How does a small helical protein grip a surface that is both greasy and charged? The site here, on a MarR family winged helix-turn-helix transcriptional regulator from Rubrobacter, mixes leucines, phenylalanines and methionines with lysine, arginines and glutamates. A binder has to cover the hydrocarbon without stranding a charge away from water. Every structure and outcome below is computed, and no measured affinity backs them.

The target sequence: MSGFLRNDEKEAGVRIFVGEEPLLEQLALAFKRTLGAIEREGGIGAMKLFVLSEIGRGDGVSQAAICQEHGLDPSRVTRFAQALEGEGLIFRERDPEDNRVVRMYLTSEGRRLLEVVPALEEGLGRRVSGAMSEREVEELRRLLGLLAEAMKK

The starting binder, 68 residues long: STRRRAISALLRAADFFEQVDEAEAEFRRRGMTGEDREILRELRREEGIKANEFLFALLDYLEDLRRR

Predicted starting complex, target first:
Amino acid sequence: MSGFLRNDEKEAGVRIFVGEEPLLEQLALAFKRTLGAIEREGGIGAMKLFVLSEIGRGDGVSQAAICQEHGLDPSRVTRFAQALEGEGLIFRERDPEDNRVVRMYLTSEGRRLLEVVPALEEGLGRRVSGAMSEREVEELRRLLGLLAEAMKK
Amino acid sequence: STRRRAISALLRAADFFEQVDEAEAEFRRRGMTGEDREILRELRREEGIKANEFLFALLDYLEDLRRR
Repeated sequence: MSGFLRNDEKEAGVRIFVGEEPLLEQLALAFKRTLGAIEREGGIGAMKLFVLSEIGRGDGVSQAAICQEHGLDPSRVTRFAQALEGEGLIFRERDPEDNRVVRMYLTSEGRRLLEVVPALEEGLGRRVSGAMSEREVEELRRLLGLLAEAMKK
Repeated sequence: STRRRAISALLRAADFFEQVDEAEAEFRRRGMTGEDREILRELRREEGIKANEFLFALLDYLEDLRRR
């Protein structure tokens, strides 16, 4: 006669990353889930999409410039650039004035992929409006503004 | 600019999340040790820090927009 039981699914209540401030933990979780939604809606990893977008803003931007501006590890940027190049979304050329500089350019397919961004943004907006009323969104914006002000002090 | 700082913080957070997920997948593939679990726990803590850096940078940018 055993009598024990499982009220299993226990990992559901164990996720404590920061543990100190519940509000900040919830904000971090919401942000991480938003990145996941971007990946699902866009059909490409969120990091790849962001890097591709940065290349499109400054056609001919160097890998070094992206690393320096955003504080990213050079080996990581190289990996993203290689993946994007292998997918036909960018091409890379060494700078004729400095052989150590690698510049990145969008292909026509890379430009076409970035055309999904407006629809992606619209879809994310519909997720928000489906979960919150206009009044709730406006209240959240107000409360986020108060939080931002508090953190400046 | 506050916009540029927010974009940079976003990129750093997204990249770090991918690195942590890759590390966890590797640990699980080869049999996660107690030391691996401790490393992963610290990485998950850093994820929270990076996410909050982006959030507060974003809030700064949004406040600047409101004042314009």

Each step makes replacements in the binder, working from the template, the best design so far. The first template is the starting design, which the modelling cannot place on the target with confidence.

What does L59->H do in the binder's second helix?

Prediction: Binding is weaker. Histidine is more polar than leucine, but neither version has a reliable pose, so contacts cannot explain the difference.

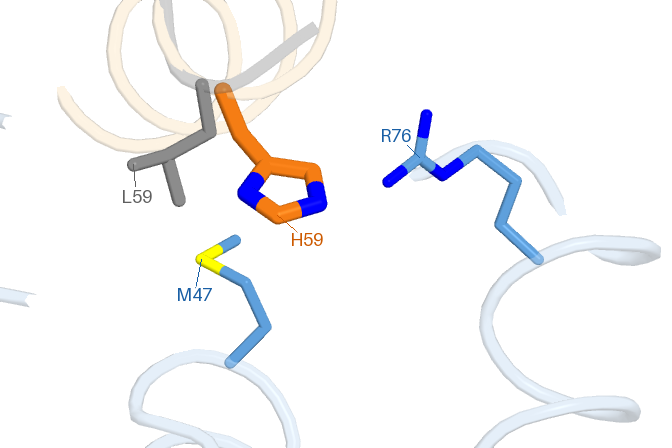
L59->H near target M47 and R76, with the old binder overlaid on the new pose; the old side chain is gray, the new one orange and target residues blue. Here and below, any dashes link polar atoms that lie close in one sampled model; the text goes by what most predictions agree on, which may be fewer bonds.

What about E18->Y, L55->M and L59->W together?

Prediction: This design is inferior by the score. It adds aromatic bulk to both helices, yet its position on the target remains uncertain.

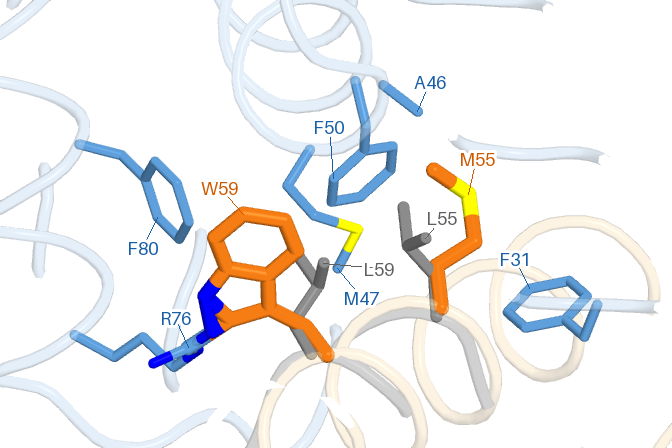
L59->W and L55->M with target F31, M47, F50 and F80, the old binder overlaid on the new pose.

How do E18->Q, N52->D and F56->E fare?

Prediction: Predicted binding is reduced. The first helix loses an acid and the second gains two, again with no trustworthy pose to interpret.

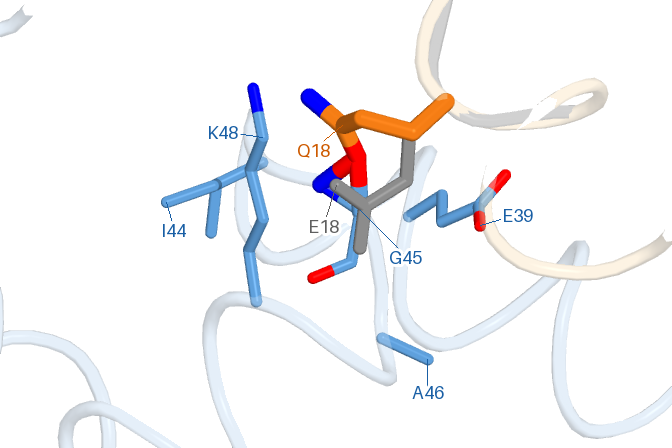
E18->Q with target E39, I44 and K48, the old binder overlaid on the new pose.

What happens with F17->D, E47->L and N52->L?

Prediction: Predicted binding is far stronger, and this becomes the template. A defined interface appears. Binder D17 forms a salt bridge with target K32, L47 rests on target A28 and F31, and L52 lies against target L27, L144, L147 and A148. Pairing an acid with lysine and leucines with a nonpolar patch makes chemical sense, though this step cannot apportion the credit.

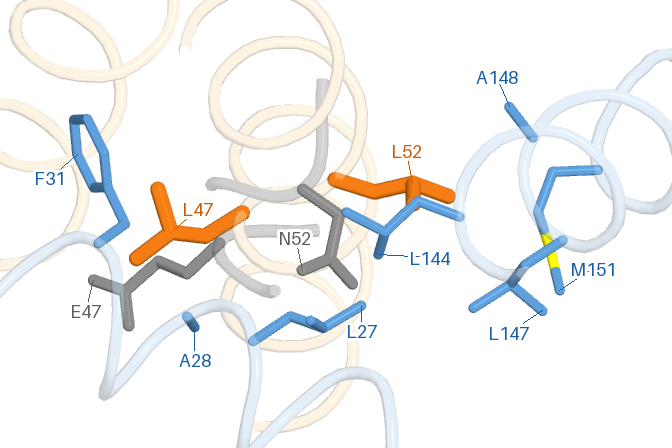
N52->L and E47->L with target L27, A28, F31 and L144, the old binder overlaid on the new pose.

What follows from S8->G, E22->D and F54->V?

Prediction: The template is superior by the score. Glycine gives up serine's hydrogen bond to target H70. The shorter D22 only grazes target R76, where glutamate made salt bridges to R76 and R79, and valine loses phenylalanine's contact with target F31 and T34. Any of these losses of reach could matter.

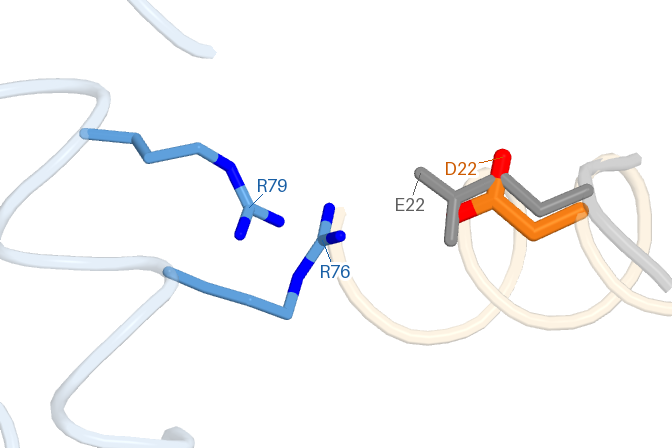
E22->D beside target R76 and R79.

How does the binder respond to I7->V, F56->V and Y61->E?

Prediction: Predicted binding is essentially unchanged, and the template stays. V7 keeps little of isoleucine's packing on target F50 and E54. Position 56 moves from target R141, L144 and G145 to A148, and position 61 loses its hydrogen bond to target E121. New contacts, including binder L10 against target F31, may compensate.

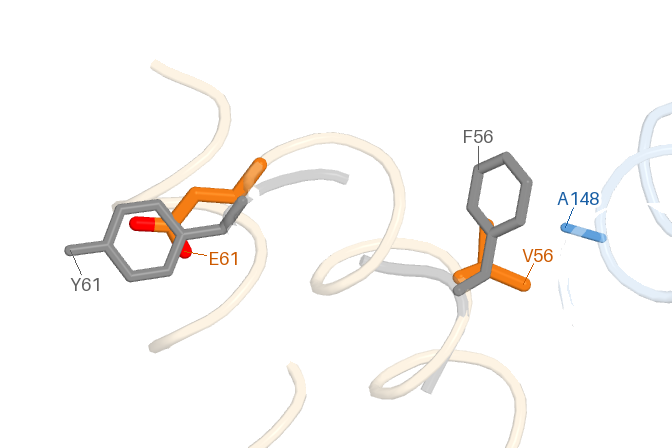
F56->V and Y61->E with target A148, the old binder overlaid on the new pose.

What is the effect of I7->T, R45->V and L59->M?

Prediction: Modelled binding is weaker. Threonine keeps target E54 but leaves F50. Valine still touches target L24 but cannot reproduce arginine's salt bridge to E21, and methionine retains target R141 without L140. Both packing and charge pairing thin out, so the cause stays open.

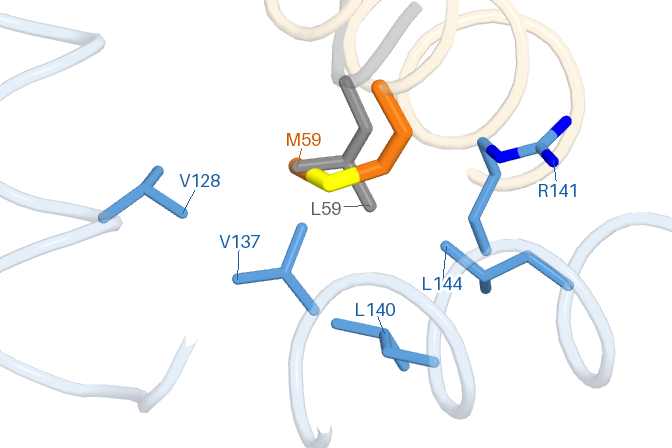
L59->M among target V128, L140, R141 and L144.

What do I7->F, G48->F and I49->Y bring?

Prediction: Predicted binding is greatly reduced. F7 touches target F50 but loses E54. F48 presses on target L24 and L27, which glycine only brushed, while Y49 keeps target M151 and loses L24. Nearby, binder L47 and A51 lose contacts with target A28 and L27, suggesting that the added rings prop the surfaces apart.

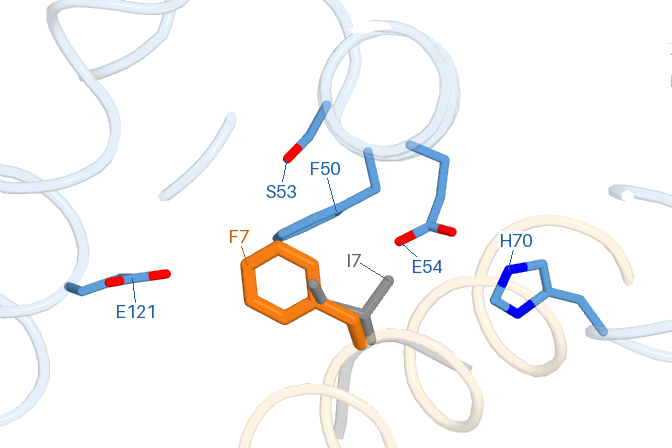
I7->F with target F50, E54 and H70.

Does D60->E make a difference?

Prediction: Hardly any in predicted binding, so the template is kept. Aspartate has a salt bridge with target R141, which glutamate scarcely reaches. Binder E63 pairs with that arginine instead, perhaps standing in for it, though it also nears the like-charged target E138.

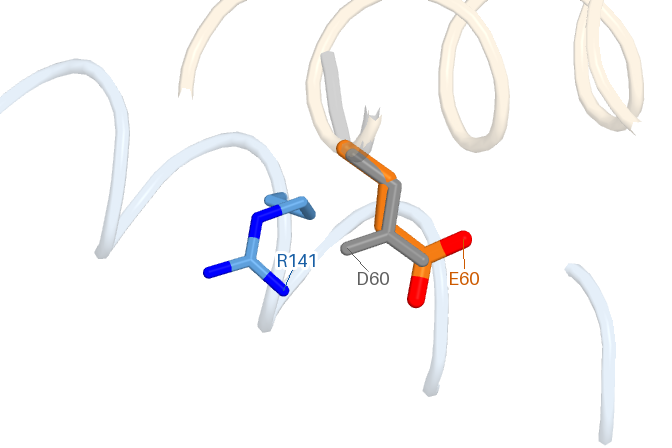
D60->E beside target R141.

What does L59->H do on the present template?

Prediction: Predicted binding is improved, and H59 is carried forward. Leucine lay on target L140 and R141; histidine sits against G145, and the pose shifts. Binder S8 gains a hydrogen bond to the backbone of target E69, and L10 meets target F31, while binder R3 loses its salt bridge to target E121. The benefit may come from this repositioning. The same replacement was unfavorable in the starting design, so context matters.

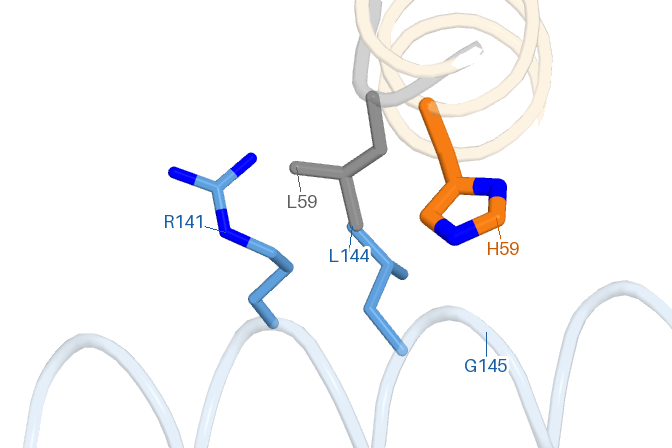
L59->H with target R141, L144 and G145, the old binder overlaid on the new pose.

What if D17->F restores the original residue?

Prediction: The design is inferior by the score. Phenylalanine still touches target K32 and L35 and adds F31, but the salt bridge to K32 is gone, and binder L47 loses target A28 and F31. This lone replacement supports aspartate here, probably because it complements the lysine without crowding its neighbors.

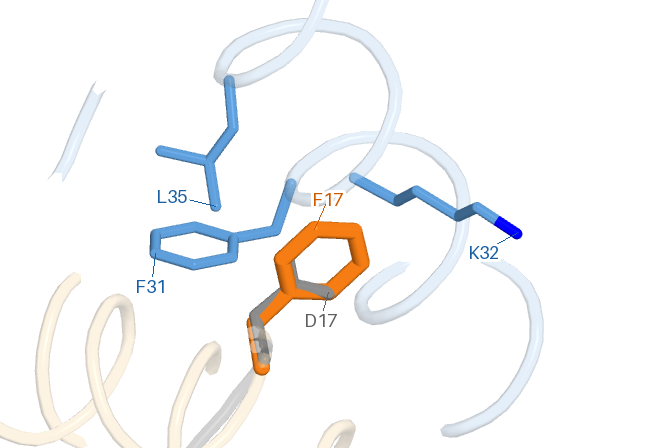
D17->F with target F31, K32 and L35.

How do D15->Q, L55->V and F56->W compare?

Prediction: Computed binding is weaker. Glutamine trades a salt bridge with target R76, and packing on M47 and F80, for contact with L72 and R76 and a hydrogen bond to D73's backbone. V55 keeps target L144, while W56 keeps target A148 but loses L147 and M151. The lost charge pair is a plausible cause, though it is not tested alone.

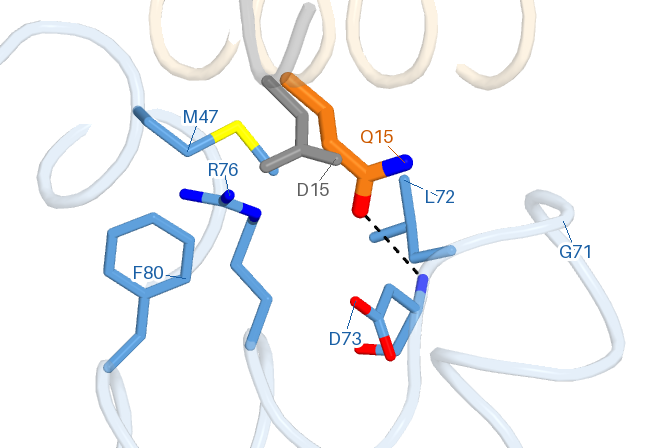
D15->Q with target M47, D73, R76 and F80.

What comes of R3->H?

Prediction: Predicted binding holds about level, and R3 stays. Arginine sits near the like-charged target R57, while histidine has no lasting contact. Removing that apparent repulsion brings no clear gain, perhaps because water screens it at the helix end.

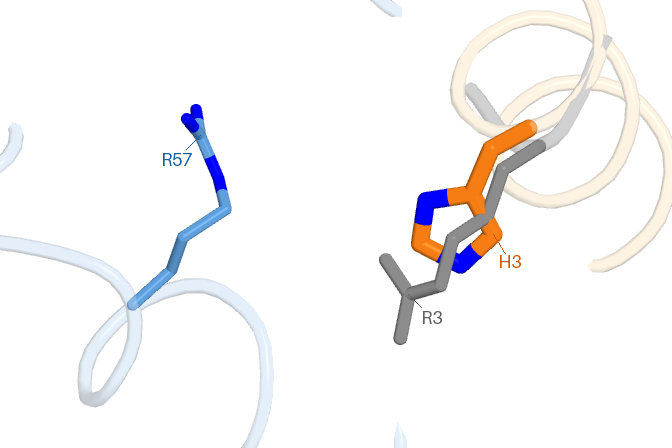
R3->H near target R57.

What about L47->E, F56->E and H59->L?

Prediction: The designs are roughly tied by the score, leaving the template in place. E47 swaps packing on target A28 and F31 for a salt bridge with K32. E56 touches target L144 instead of L147, A148 and M151, and L59 leaves target G145 for V128, L140 and R141. The pose shifts, so the binder seems to have another comparable fit that needs neither L47 nor H59.

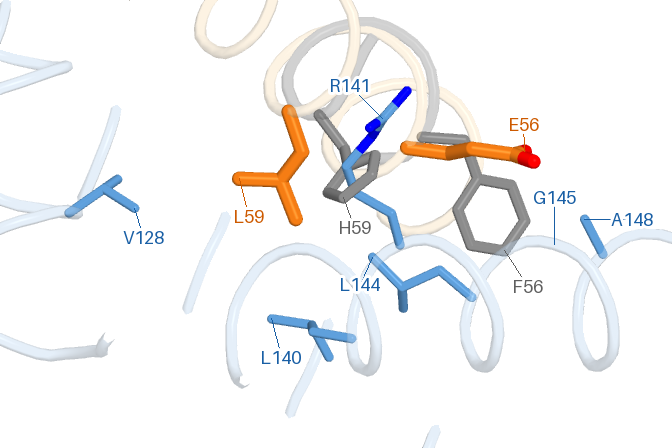
H59->L and F56->E with target V128, L140, R141 and L144, the old binder overlaid on the new pose.

How do I7->K, G48->V and F56->I play out?

Prediction: There is no clear change in predicted binding, and none is kept. Lysine adds a salt bridge to the existing contact with target E54. Valine packs against target G19, L24, E25 and A28, well beyond glycine's light touch, and I56 exchanges target L147 for K152. Binder D17 and L47 lose packing on target K32 and A28, possibly offsetting the gains.

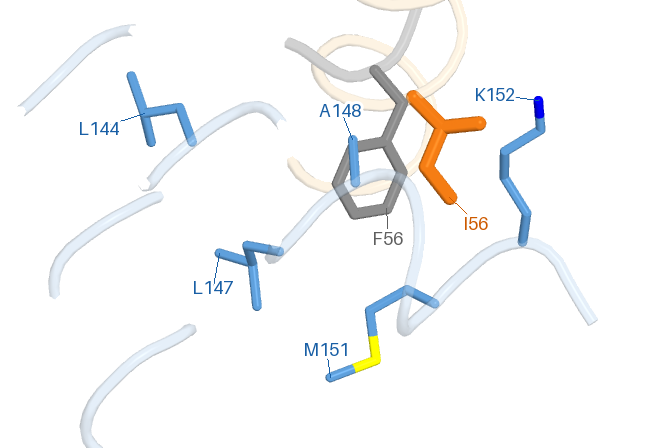
F56->I with target L147, A148, M151 and K152.

What results from L10->Q, A13->M and D17->L?

Prediction: Predicted binding is much weaker. Polar Q10 keeps target F50 but loses F31, which M13 touches as alanine did. L17 still lies against target K32 and L35, without the salt bridge. That echoes the phenylalanine result at 17, although the other replacements may contribute.

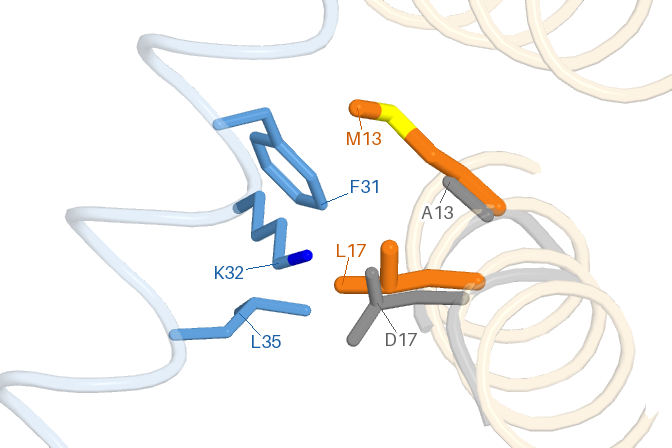
D17->L and A13->M with target F31, K32 and L35.

What does the charge reversal E18->R do?

Prediction: The result is far inferior by the score. Both side chains pack on target M47 and F80, but arginine brings positive charge close to target R76, and binder E22 loses its salt bridge with target R79. Since the local packing survives, electrostatics is the likely explanation.

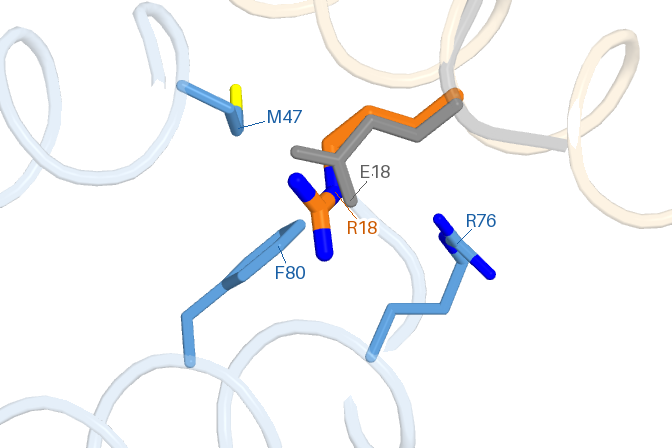
E18->R with target M47, R76 and F80.

What does F56->E do by itself?

Prediction: Modelled binding is about the same, and F56 remains. Glutamate keeps target A148, drops L147 and M151, and reaches K152, while binder L52 picks up target M151. The ring appears dispensable, perhaps because the neighboring leucine covers for it.

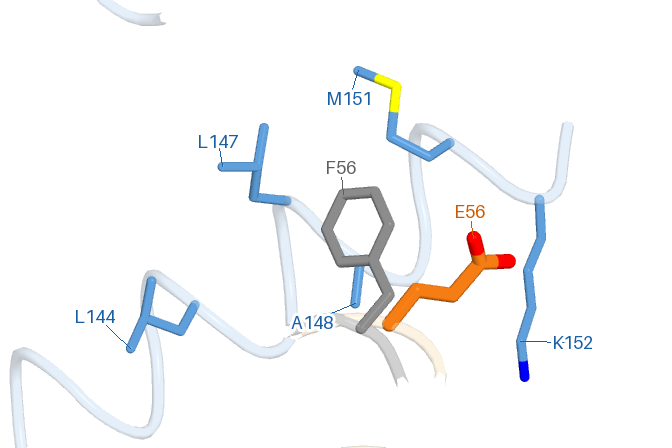
F56->E with target L147, A148, M151 and K152.

How do Q19->R, G48->S and I49->F turn out?

Prediction: Predicted binding is reduced. R19 touches target R76 as glutamine did, but now sets like charges together. Serine settles against target L24, and F49 adds target F17 to isoleucine's contact with L24. Binder D17 also loses packing on target K32. Repulsion at R76 would fit the result at 18, but is not isolated here.

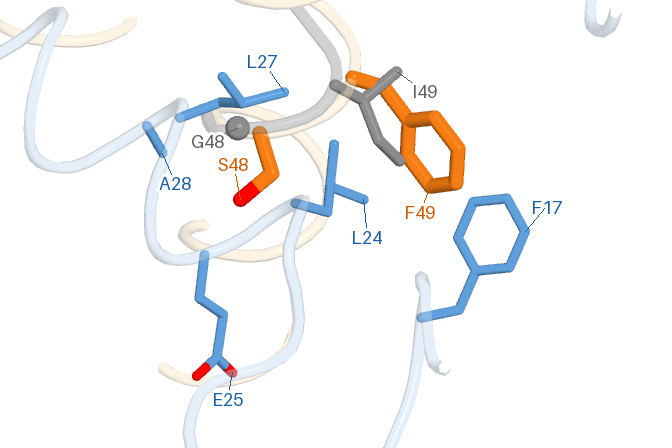
G48->S and I49->F with target F17, L24 and A28.

The best design overall carries F17->D, E47->L, N52->L and L59->H. It is far superior to the start by the score, with a confidently predicted interface.

Its sequence: STRRRAISALLRAADFDEQVDEAEAEFRRRGMTGEDREILRELRRELGIKALEFLFALHDYLEDLRRR

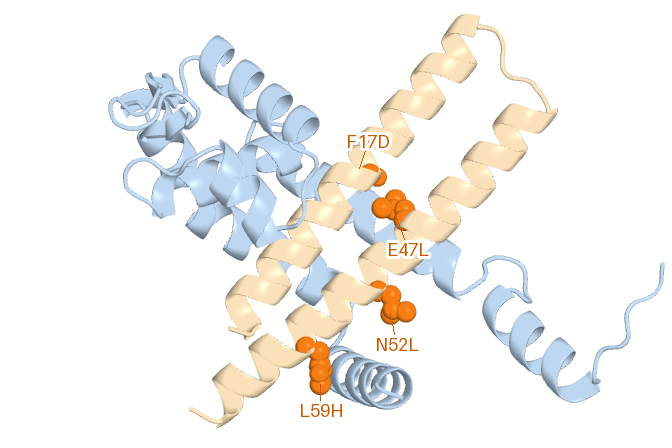
The final complex, with the target pale blue, the binder pale orange and the side chains that differ from the start as orange spheres.

So what does this target want? The predictions favor a nonpolar center with well-placed acids around it. On the binder's first helix, L10, L11, A13 and A14 together cover target F31, L35, M47 and F50. On the second, L47, A51 and F54 gather around target F31, while L52 and L55 meet target L27 and L144. Binder S8 supplies hydrogen bonds to target E69 and H70.

The clearest computed preferences are for aspartate at binder position 17, facing target K32, and glutamate over arginine at 18, near target R76. Binder D15 and E22 also pair with the target's R76 and R79 patch, though their replacements were tested only in combination. Histidine at 59 helps in one setting, while positions 3, 56 and 60 tolerate change.

The predictions argue against positive charge near target R76 and against a hydrophobic residue at binder position 17. More tentatively, they discourage shortening binder residues 8, 22 and 54 together, or loading 7, 48 and 49 with aromatic rings.